Researcher: A proline lies among the loops that form this site, along with two acidic side chains and several small or nonpolar ones. The target is a bacterial Rieske 2Fe-2S domain-containing protein, and the binder is a nanobody, numbered sequentially rather than by an antibody scheme.

The target sequence is MAAPLPLLLCRLDELADGAARGFDPAGCGQDSILMVRQGTHLYGYRDLCPHYGDTPMAWRRHAYLNADGTHIVCAAHGALFEIDSGACVRGPCLGQALTPIALTVDASGNVLLTSD

The starting nanobody is QVKLQQSGGGLVQPGGSLRLSCAASESPPYIVLNGWYRQAPGNQRELVATITSRGTTGYADSVKGRFTISRDNAKNTVYLQMNNLEPGDTAVYYCNLLARDSRGILYNYWGQGTQVTVSS

Modelled complex:
Amino acid sequence: MAAPLPLLLCRLDELADGAARGFDPAGCGQDSILMVRQGTHLYGYRDLCPHYGDTPMAWRRHAYLNADGTHIVCAAHGALFEIDSGACVRGPCLGQALTPIALTVDASGNVLLTSD
Amino acid sequence: QVKLQQSGGGLVQPGGSLRLSCAASESPPYIVLNGWYRQAPGNQRELVATITSRGTTGYADSVKGRFTISRDNAKNTVYLQMNNLEPGDTAVYYCNLLARDSRGILYNYWGQGTQVTVSS
């Protein structure tokens, strides 16, 4: 059963600047959404590598960024993606991008998943 | 609706050069990336080059060092400079634009195709 929208994911202040975090809103035991904070901007994507469409981006929970925090990485294939656009810049996913997730921050500082 | 109009192409000798152009009829609000693909007879369409909204380029191994993708945002035009052409580069070349709307939905746009023929 899909969770009703809008859905509370976290509070904005729970995600440090430059950090990434996964979410499992369906409670299936595996995160399906990833989010990256850069300053006041939030970038959300499905936690799926576009090369095969069924591979999670990270082997270790929340570990979505490369070592210097500049790119989102697919752990299985080493593909790198721009944080703000989701575009693949290196690896087998060239020409493809992560699937964006619509997010909002309400007046109380709640980060909400909204319909796409 | 974004329309992609390709130009350039044609017949060239091995070692020669061509420049392909791909002009968009309008600039979509959020460009994710532009790409060039090619398809030779009997083959699947293959990626040749990409350029992201930030200007980061990527290339297929078969064209590295010979092909250069670039974008002129003022003209809404993407280019593929092809140098030192080989007979194996013979194909129809397609430009691609991956964009998203304000809701984050991704859209692919494709040009009509431009024939490049490298004859021995």

Modeller: All the structures and outcomes here are computed predictions, and none is a measurement. Each mutant is built on the best design so far, the incumbent, and compared with it.

Researcher: Is V32A, in the binder's CDR1, a weaker or stronger partner for the target?

Modeller: Much weaker, the prediction says. Val32 rests against the target's Ala87, and with alanine the binder has no reliable placement. Ala87 offers only a methyl group, so the binder probably needs valine's reach to meet it.

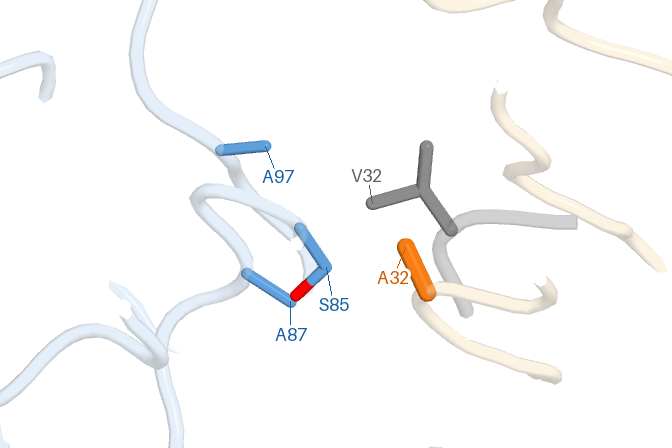
V32A near target Ser85, Ala87 and Ala97, with the old side chain gray, the new one orange and target residues blue. Each close-up shows one of several predicted models, with close polar atoms joined by dashes; the discussion ignores those that don't recur across predictions.

Researcher: Would T52K with R54H, both in CDR2, leave binding unaffected?

Modeller: No, predicted binding drops sharply. Thr52 hydrogen-bonds to the target's Glu82 and touches Ala87, while Arg54 lies against Glu82 and forms a salt bridge with Asp84. The mutant's pose is uncertain. Lysine may be too long despite its suitable charge, and histidine is shorter than arginine and mostly neutral, but either could be responsible.

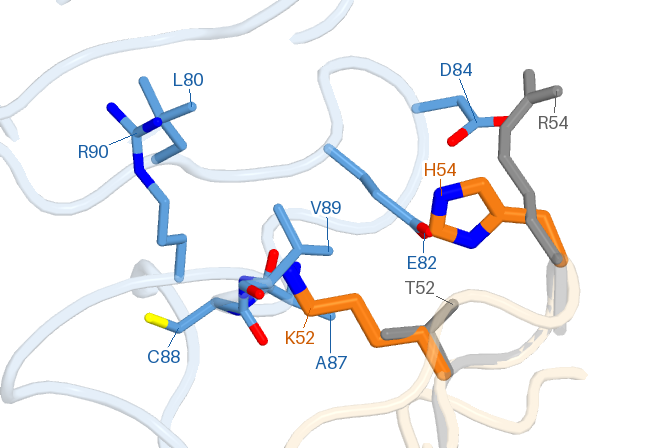
T52K and R54H laid onto the earlier pose, near target Glu82, Asp84 and Ala87.

Researcher: Which better describes G104D with L106F in CDR3, a stronger binder than the incumbent or a weaker one?

Modeller: A far weaker one, as modelled. Gly104 grazes the target's Pro100 and Leu106 leans on it, whereas the mutant finds no convincing pose. A charge beside that nonpolar ring could be costly, as could a rigid phenylalanine.

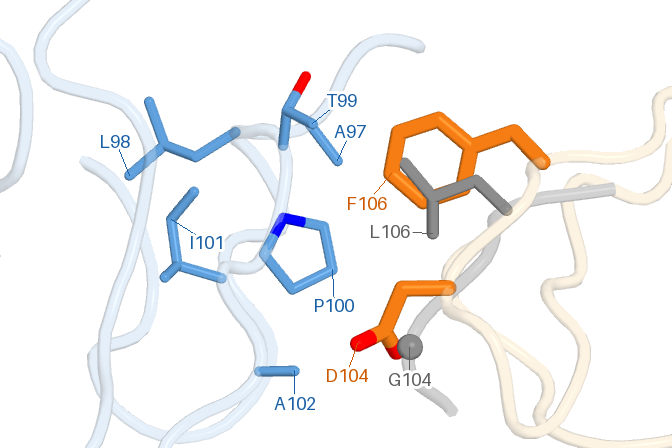
G104D and L106F near target Pro100, Ile101 and Ala102.

Researcher: Could L33A in CDR1 give the binder a tighter hold?

Modeller: No, a much looser hold is predicted. Leu33 covers the target's Ala87 and Gly95, and alanine keeps no consistent contact. Glycine has no side chain to offer, so the binder presumably has to supply the bulk here.

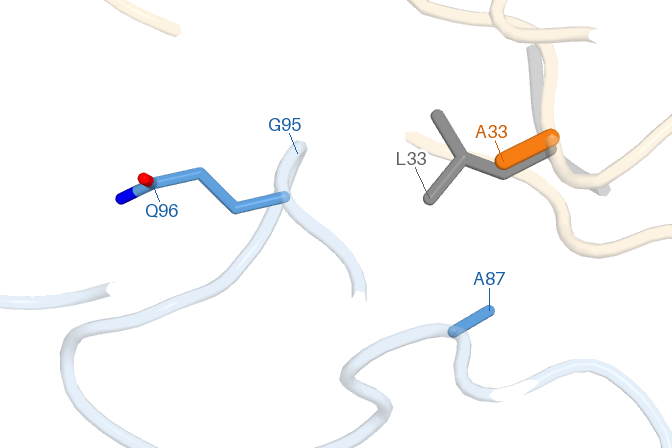
L33A near target Ala87, Gly95 and Gln96.

Researcher: How does T52S, together with L98F in CDR3, alter the interaction?

Modeller: The computed interaction is diminished. Ser52 keeps the hydrogen bond to the target's Glu82 but gives up threonine's packing on Glu82 and Ala87. Phe98 only brushes Gly95 and Ala97, little more than leucine does. Binder Tyr30 and Val32 gain contact with Ser85, and Tyr30 bonds to the Asp84 backbone, so the contacts don't clearly explain the decline.

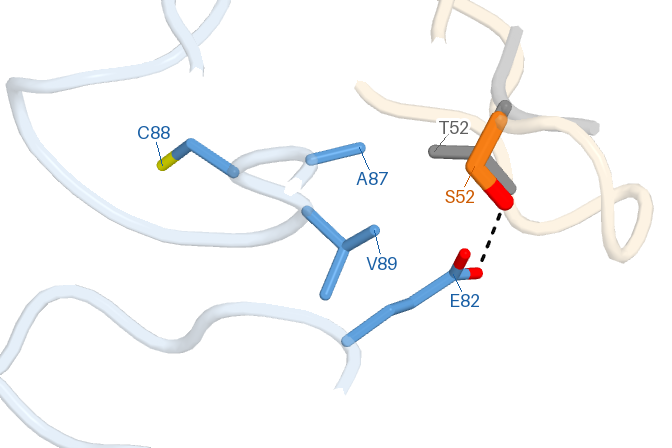
T52S near target Glu82, Ala87 and Val89.

Researcher: Does V32F outperform the incumbent?

Modeller: No, it is predicted to underperform badly. Valine's contact with the target's Ala87 gives way to an unsettled pose. Since alanine also fares poorly, I infer a space with narrow size limits, too small for an aromatic ring.

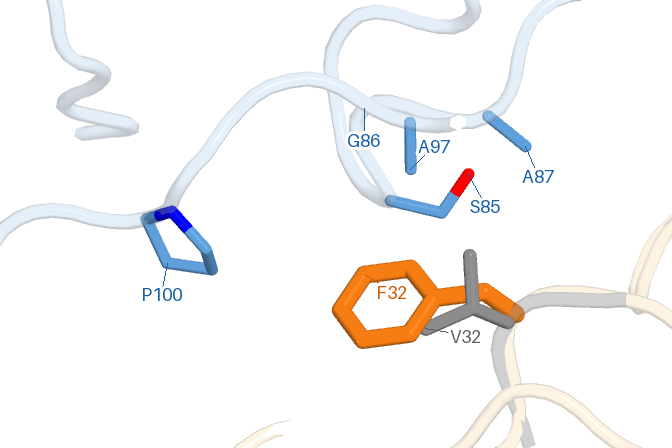
V32F laid onto the earlier pose, near target Ser85, Ala87 and Ala97.

Researcher: Does G104L make a weaker or a stronger partner?

Modeller: Stronger, it appears from the prediction. Where glycine hardly reaches the target's Pro100, leucine lies across Pro100, Ile101 and Ala102. Covering that nonpolar stretch, and so shielding it from water, is the likely benefit. The G104L mutant becomes the incumbent.

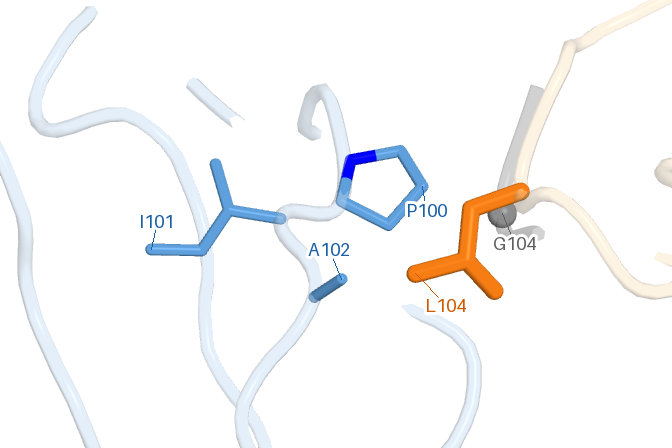
G104L near target Pro100, Ile101 and Ala102.

Researcher: Is binding unaffected by Y30R in CDR1 combined with L98S?

Modeller: No, it is expected to drop. Tyr30 sits against the target's Ser85 and Leu98 skims Ala97, and neither replacement holds a contact. Binder Arg100 gains Pro100 and backbone hydrogen bonds to the target's Ser85 and Leu98. However, Leu104 leaves Ile101 and Ala102, and Leu106 leaves Pro100. The new bonds apparently don't repay the lost packing.

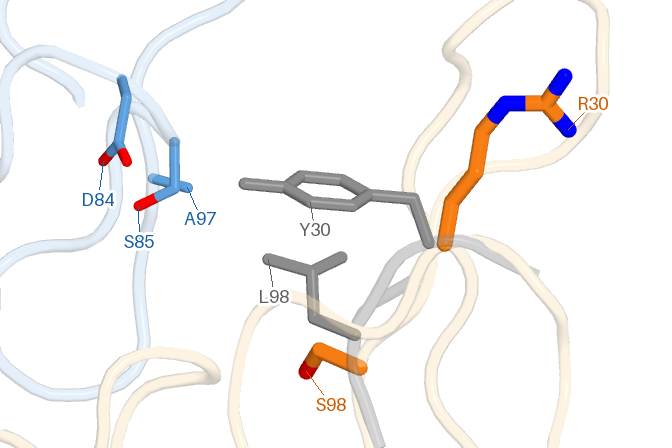
Y30R and L98S near target Asp84, Ser85 and Ala97.

Researcher: Is T56M in CDR2, with L106Y, better described as a stronger or a weaker binder?

Modeller: A weaker one, by prediction. In the incumbent, Thr56 hydrogen-bonds to the target's Glu82 and touches Val89, and methionine keeps only Val89. Tyr106 stays on Pro100 and adds a bond to the target's Leu98 backbone, while Arg100 bonds to the Ser85 backbone. Losing the hydroxyl at Glu82 may outweigh those gains, though tyrosine could share the blame.

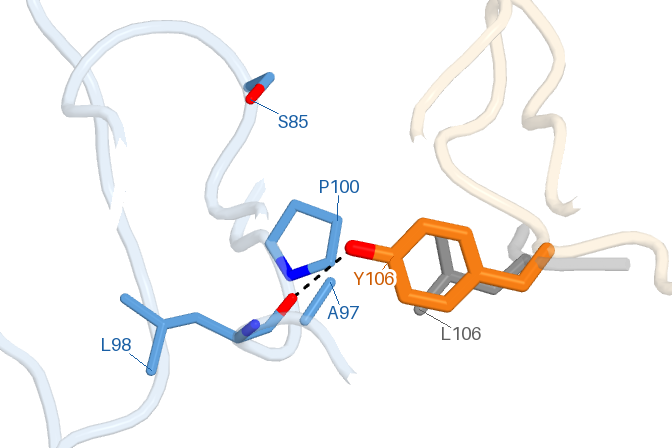
L106Y near target Leu98 and Pro100.

Researcher: Could L33N tighten the hold?

Modeller: No, the modelled hold is looser. Asparagine only grazes the target's Ala87, Gly95 and Gln96, where leucine fits against Ala87 and Gly95. Its polar amide seems a poor substitute for a nonpolar branch.

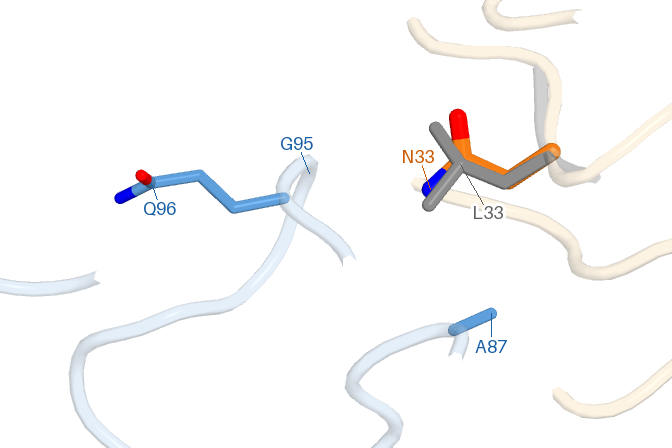
L33N near target Ala87, Gly95 and Gln96.

Researcher: What do S53Y and Y59Q, both in CDR2, do to the interaction?

Modeller: They leave it essentially unaltered in the prediction. Ser53 is at the fringe of the target's Glu82 and Ser85, whereas tyrosine settles against Asp84 and Ser85 and hydrogen-bonds to Asp84. Position 59 just brushes Leu94 either way. The added contacts bring no evident net gain, and the incumbent stays.

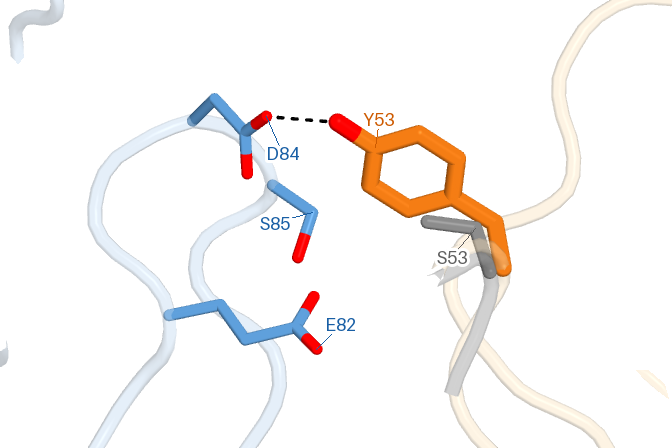
S53Y near target Glu82, Asp84 and Ser85.

Researcher: Does G58D, also in CDR2, outperform the incumbent?

Modeller: No, its computed binding falls far short. Gly58 lightly touches the target's Leu94, and aspartate leaves the binder without a dependable pose. There may be no room for a side chain, or a charge may be unwelcome beside leucine.

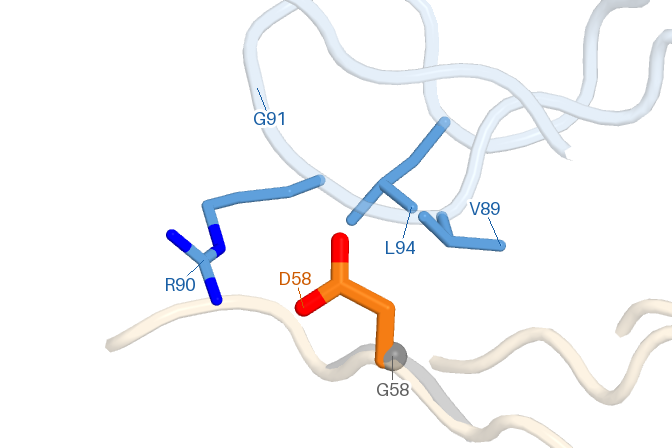
G58D laid onto the earlier pose, near target Val89 and Leu94.

Researcher: Is T52S paired with L106Q a weaker or stronger partner?

Modeller: Stronger, according to the prediction. Ser52 again keeps the bond to the target's Glu82 while shedding threonine's packing, and Gln106 lies on Pro100 as leucine does. Binder Arg100 gains contact with Pro100 and a bond to the Ser85 backbone. That may help, although the same contacts appear in a losing mutant. Neither mutation is isolated, and both join Leu104 in the new incumbent.

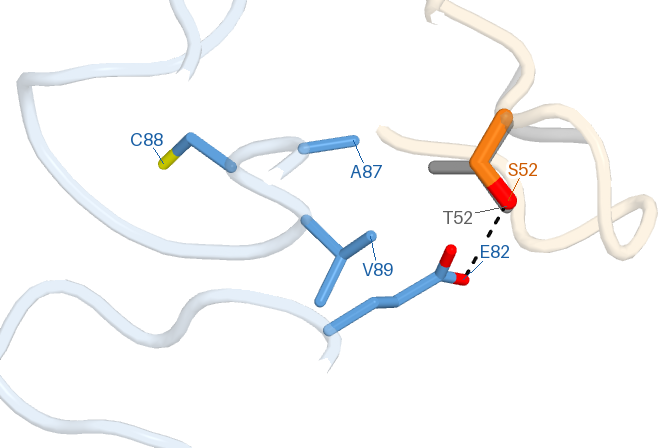
T52S near target Glu82, Ala87 and Val89.

Researcher: Would L98F, with the reversion Q106L, leave binding unaffected?

Modeller: No, predicted binding falls steeply. Phe98 presses on the target's Gln96 and Ala97, where leucine only skims Ala97, and position 106 stays on Pro100. Binder Arg100 gains a bond to the Asp84 backbone but leaves Pro100, and Tyr30 leaves Ser85. The changes may disturb how the neighboring loops sit.

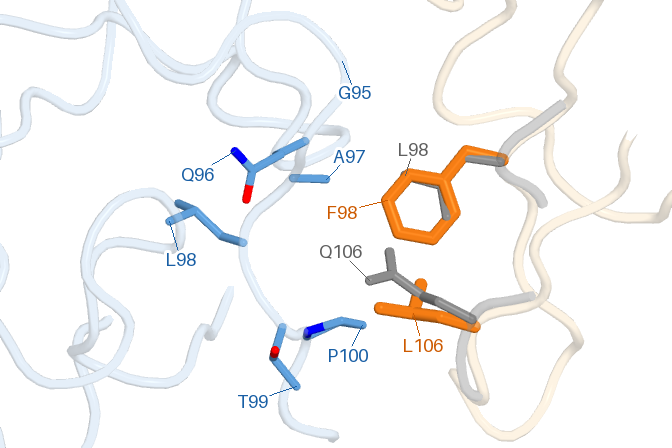
L98F and Q106L near target Gln96, Ala97 and Pro100.

Researcher: Which describes Y30R with S52H, stronger or weaker?

Modeller: Far weaker, as computed. The incumbent has Tyr30 on the target's Ser85 and Ser52 bonded to Glu82, while the mutant cannot be placed with confidence. Histidine, like lysine, may be too large at 52, but neither appears alone, and Y30R belongs to another losing pair.

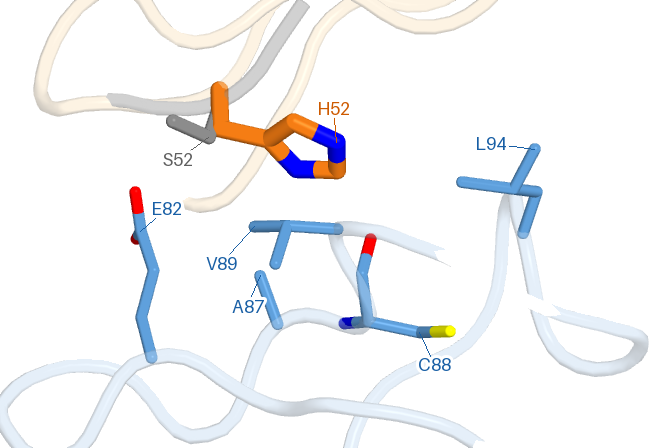
S52H near target Glu82, Ala87 and Val89.

Researcher: Could L98F with L104I give a tighter hold?

Modeller: No, a looser one is expected. Ile104 covers the target's Pro100, Ile101 and Ala102 just as leucine does, and Phe98 makes fuller contact with Ala97. Arg100 gains a bond to the target's Leu98 backbone, but Gln106 comes off Pro100. Every mutant with L98F loses, which makes the ring a suspect, though it always has a companion mutation.

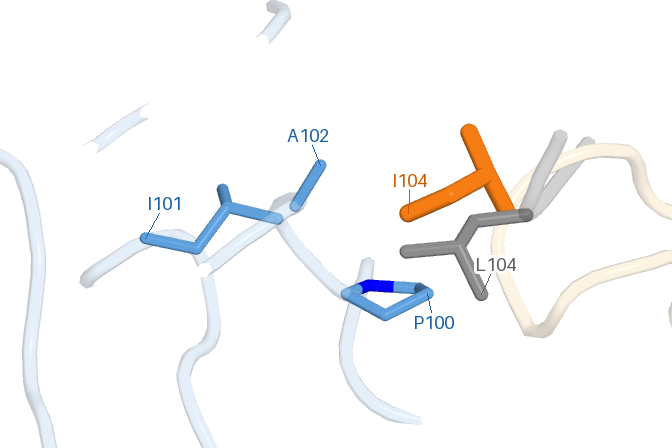
L104I near target Pro100, Ile101 and Ala102.

Researcher: How do V32Q and L104Y alter the interaction?

Modeller: The modelled interaction is diminished. Gln32 trades the target's Ala87 for Ala97 and backbone bonds to Ser85 and Leu98. Tyr104 retains leucine's contacts. Binder Leu98 gains Ala97 and Gln106 bonds to the target's Leu98 backbone, but Tyr30 and Arg100 both lose their contacts with Ser85. Glutamine may displace them, although an effect of tyrosine can't be excluded.

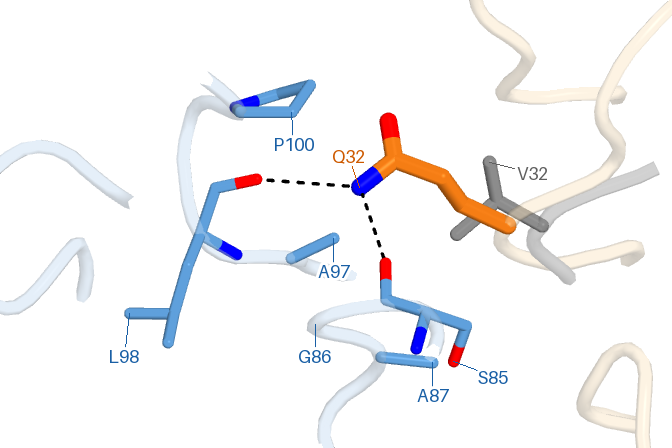
V32Q near target Ser85, Ala87, Ala97 and Leu98.

Researcher: Does V32I outperform the incumbent?

Modeller: No, they are predicted to perform alike, so valine stays. Isoleucine meets the target's Ala87 just as valine does. Both are nonpolar and branch close to the backbone, and there seems to be room for one extra carbon.

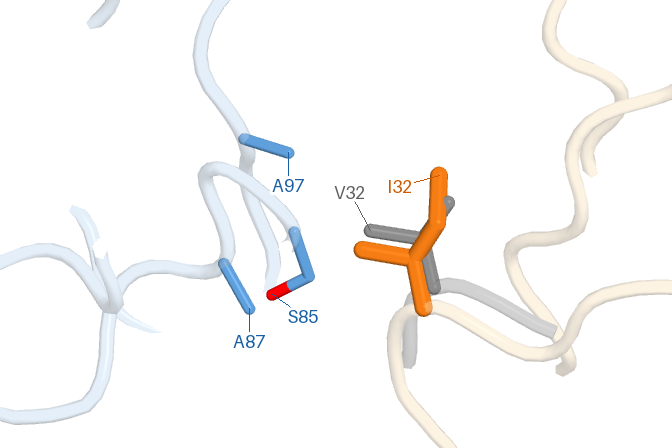
V32I near target Ser85, Ala87 and Ala97.

Researcher: Is L33T with R54Y a weaker or stronger partner?

Modeller: Weaker, the prediction suggests. Leu33 here spans the target's Ala87, Gly95 and Gln96, while threonine reaches only Gly95. Tyr54 still lies against Glu82 and Asp84, but a neutral hydrogen bond replaces the salt bridge to Asp84. Either loss could account for the result.

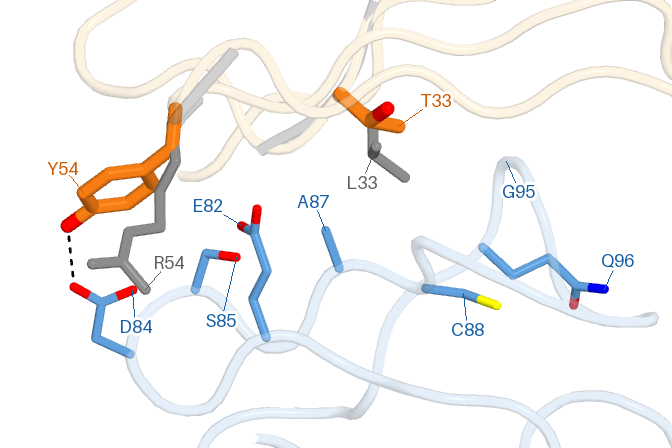
L33T and R54Y near target Glu82, Asp84, Ala87 and Gly95.

Researcher: Which design comes out best overall?

Modeller: The one carrying T52S, G104L and L106Q. It is predicted to bind far better than the start, with a confidently modelled interface.

Its sequence is QVKLQQSGGGLVQPGGSLRLSCAASESPPYIVLNGWYRQAPGNQRELVATISSRGTTGYADSVKGRFTISRDNAKNTVYLQMNNLEPGDTAVYYCNLLARDSRLIQYNYWGQGTQVTVSS

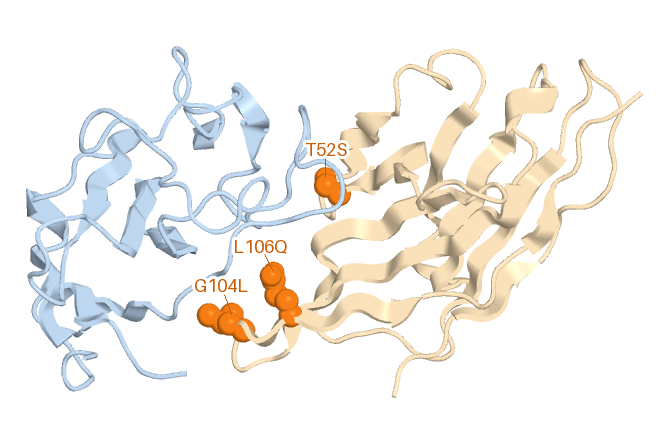
The final complex, with the target pale blue, the binder pale orange and side chains that differ from the start as orange spheres.

Researcher: What does this target want from a binder?

Modeller: The predictions favor close nonpolar packing beside a polar grip on the acidic residues. Around the target's Ala87 and Gly95, they favor valine or isoleucine at binder position 32 and leucine at 33. Leucine at 104, covering Pro100 through Ala102, is the only gain traced to a single mutation. Arg100 and Gln106 accompany it on Pro100, while Tyr30 rests on Ser85 and framework Leu47 on Leu94.

At the target's Glu82 and Asp84, the favored arrangement is small hydroxyl side chains at binder positions 52 and 56, with arginine at 54 for the salt bridge, though that evidence comes from paired mutations.

The predictions argue against alanine or phenylalanine at 32, short or polar replacements at 33, and aspartate in place of Gly58. Less firmly, they disfavor bulk at 52, phenylalanine at 98 and arginine at 30. They also discourage trading established packing for extra hydrogen bonds, since several mutants gain such bonds and still do worse.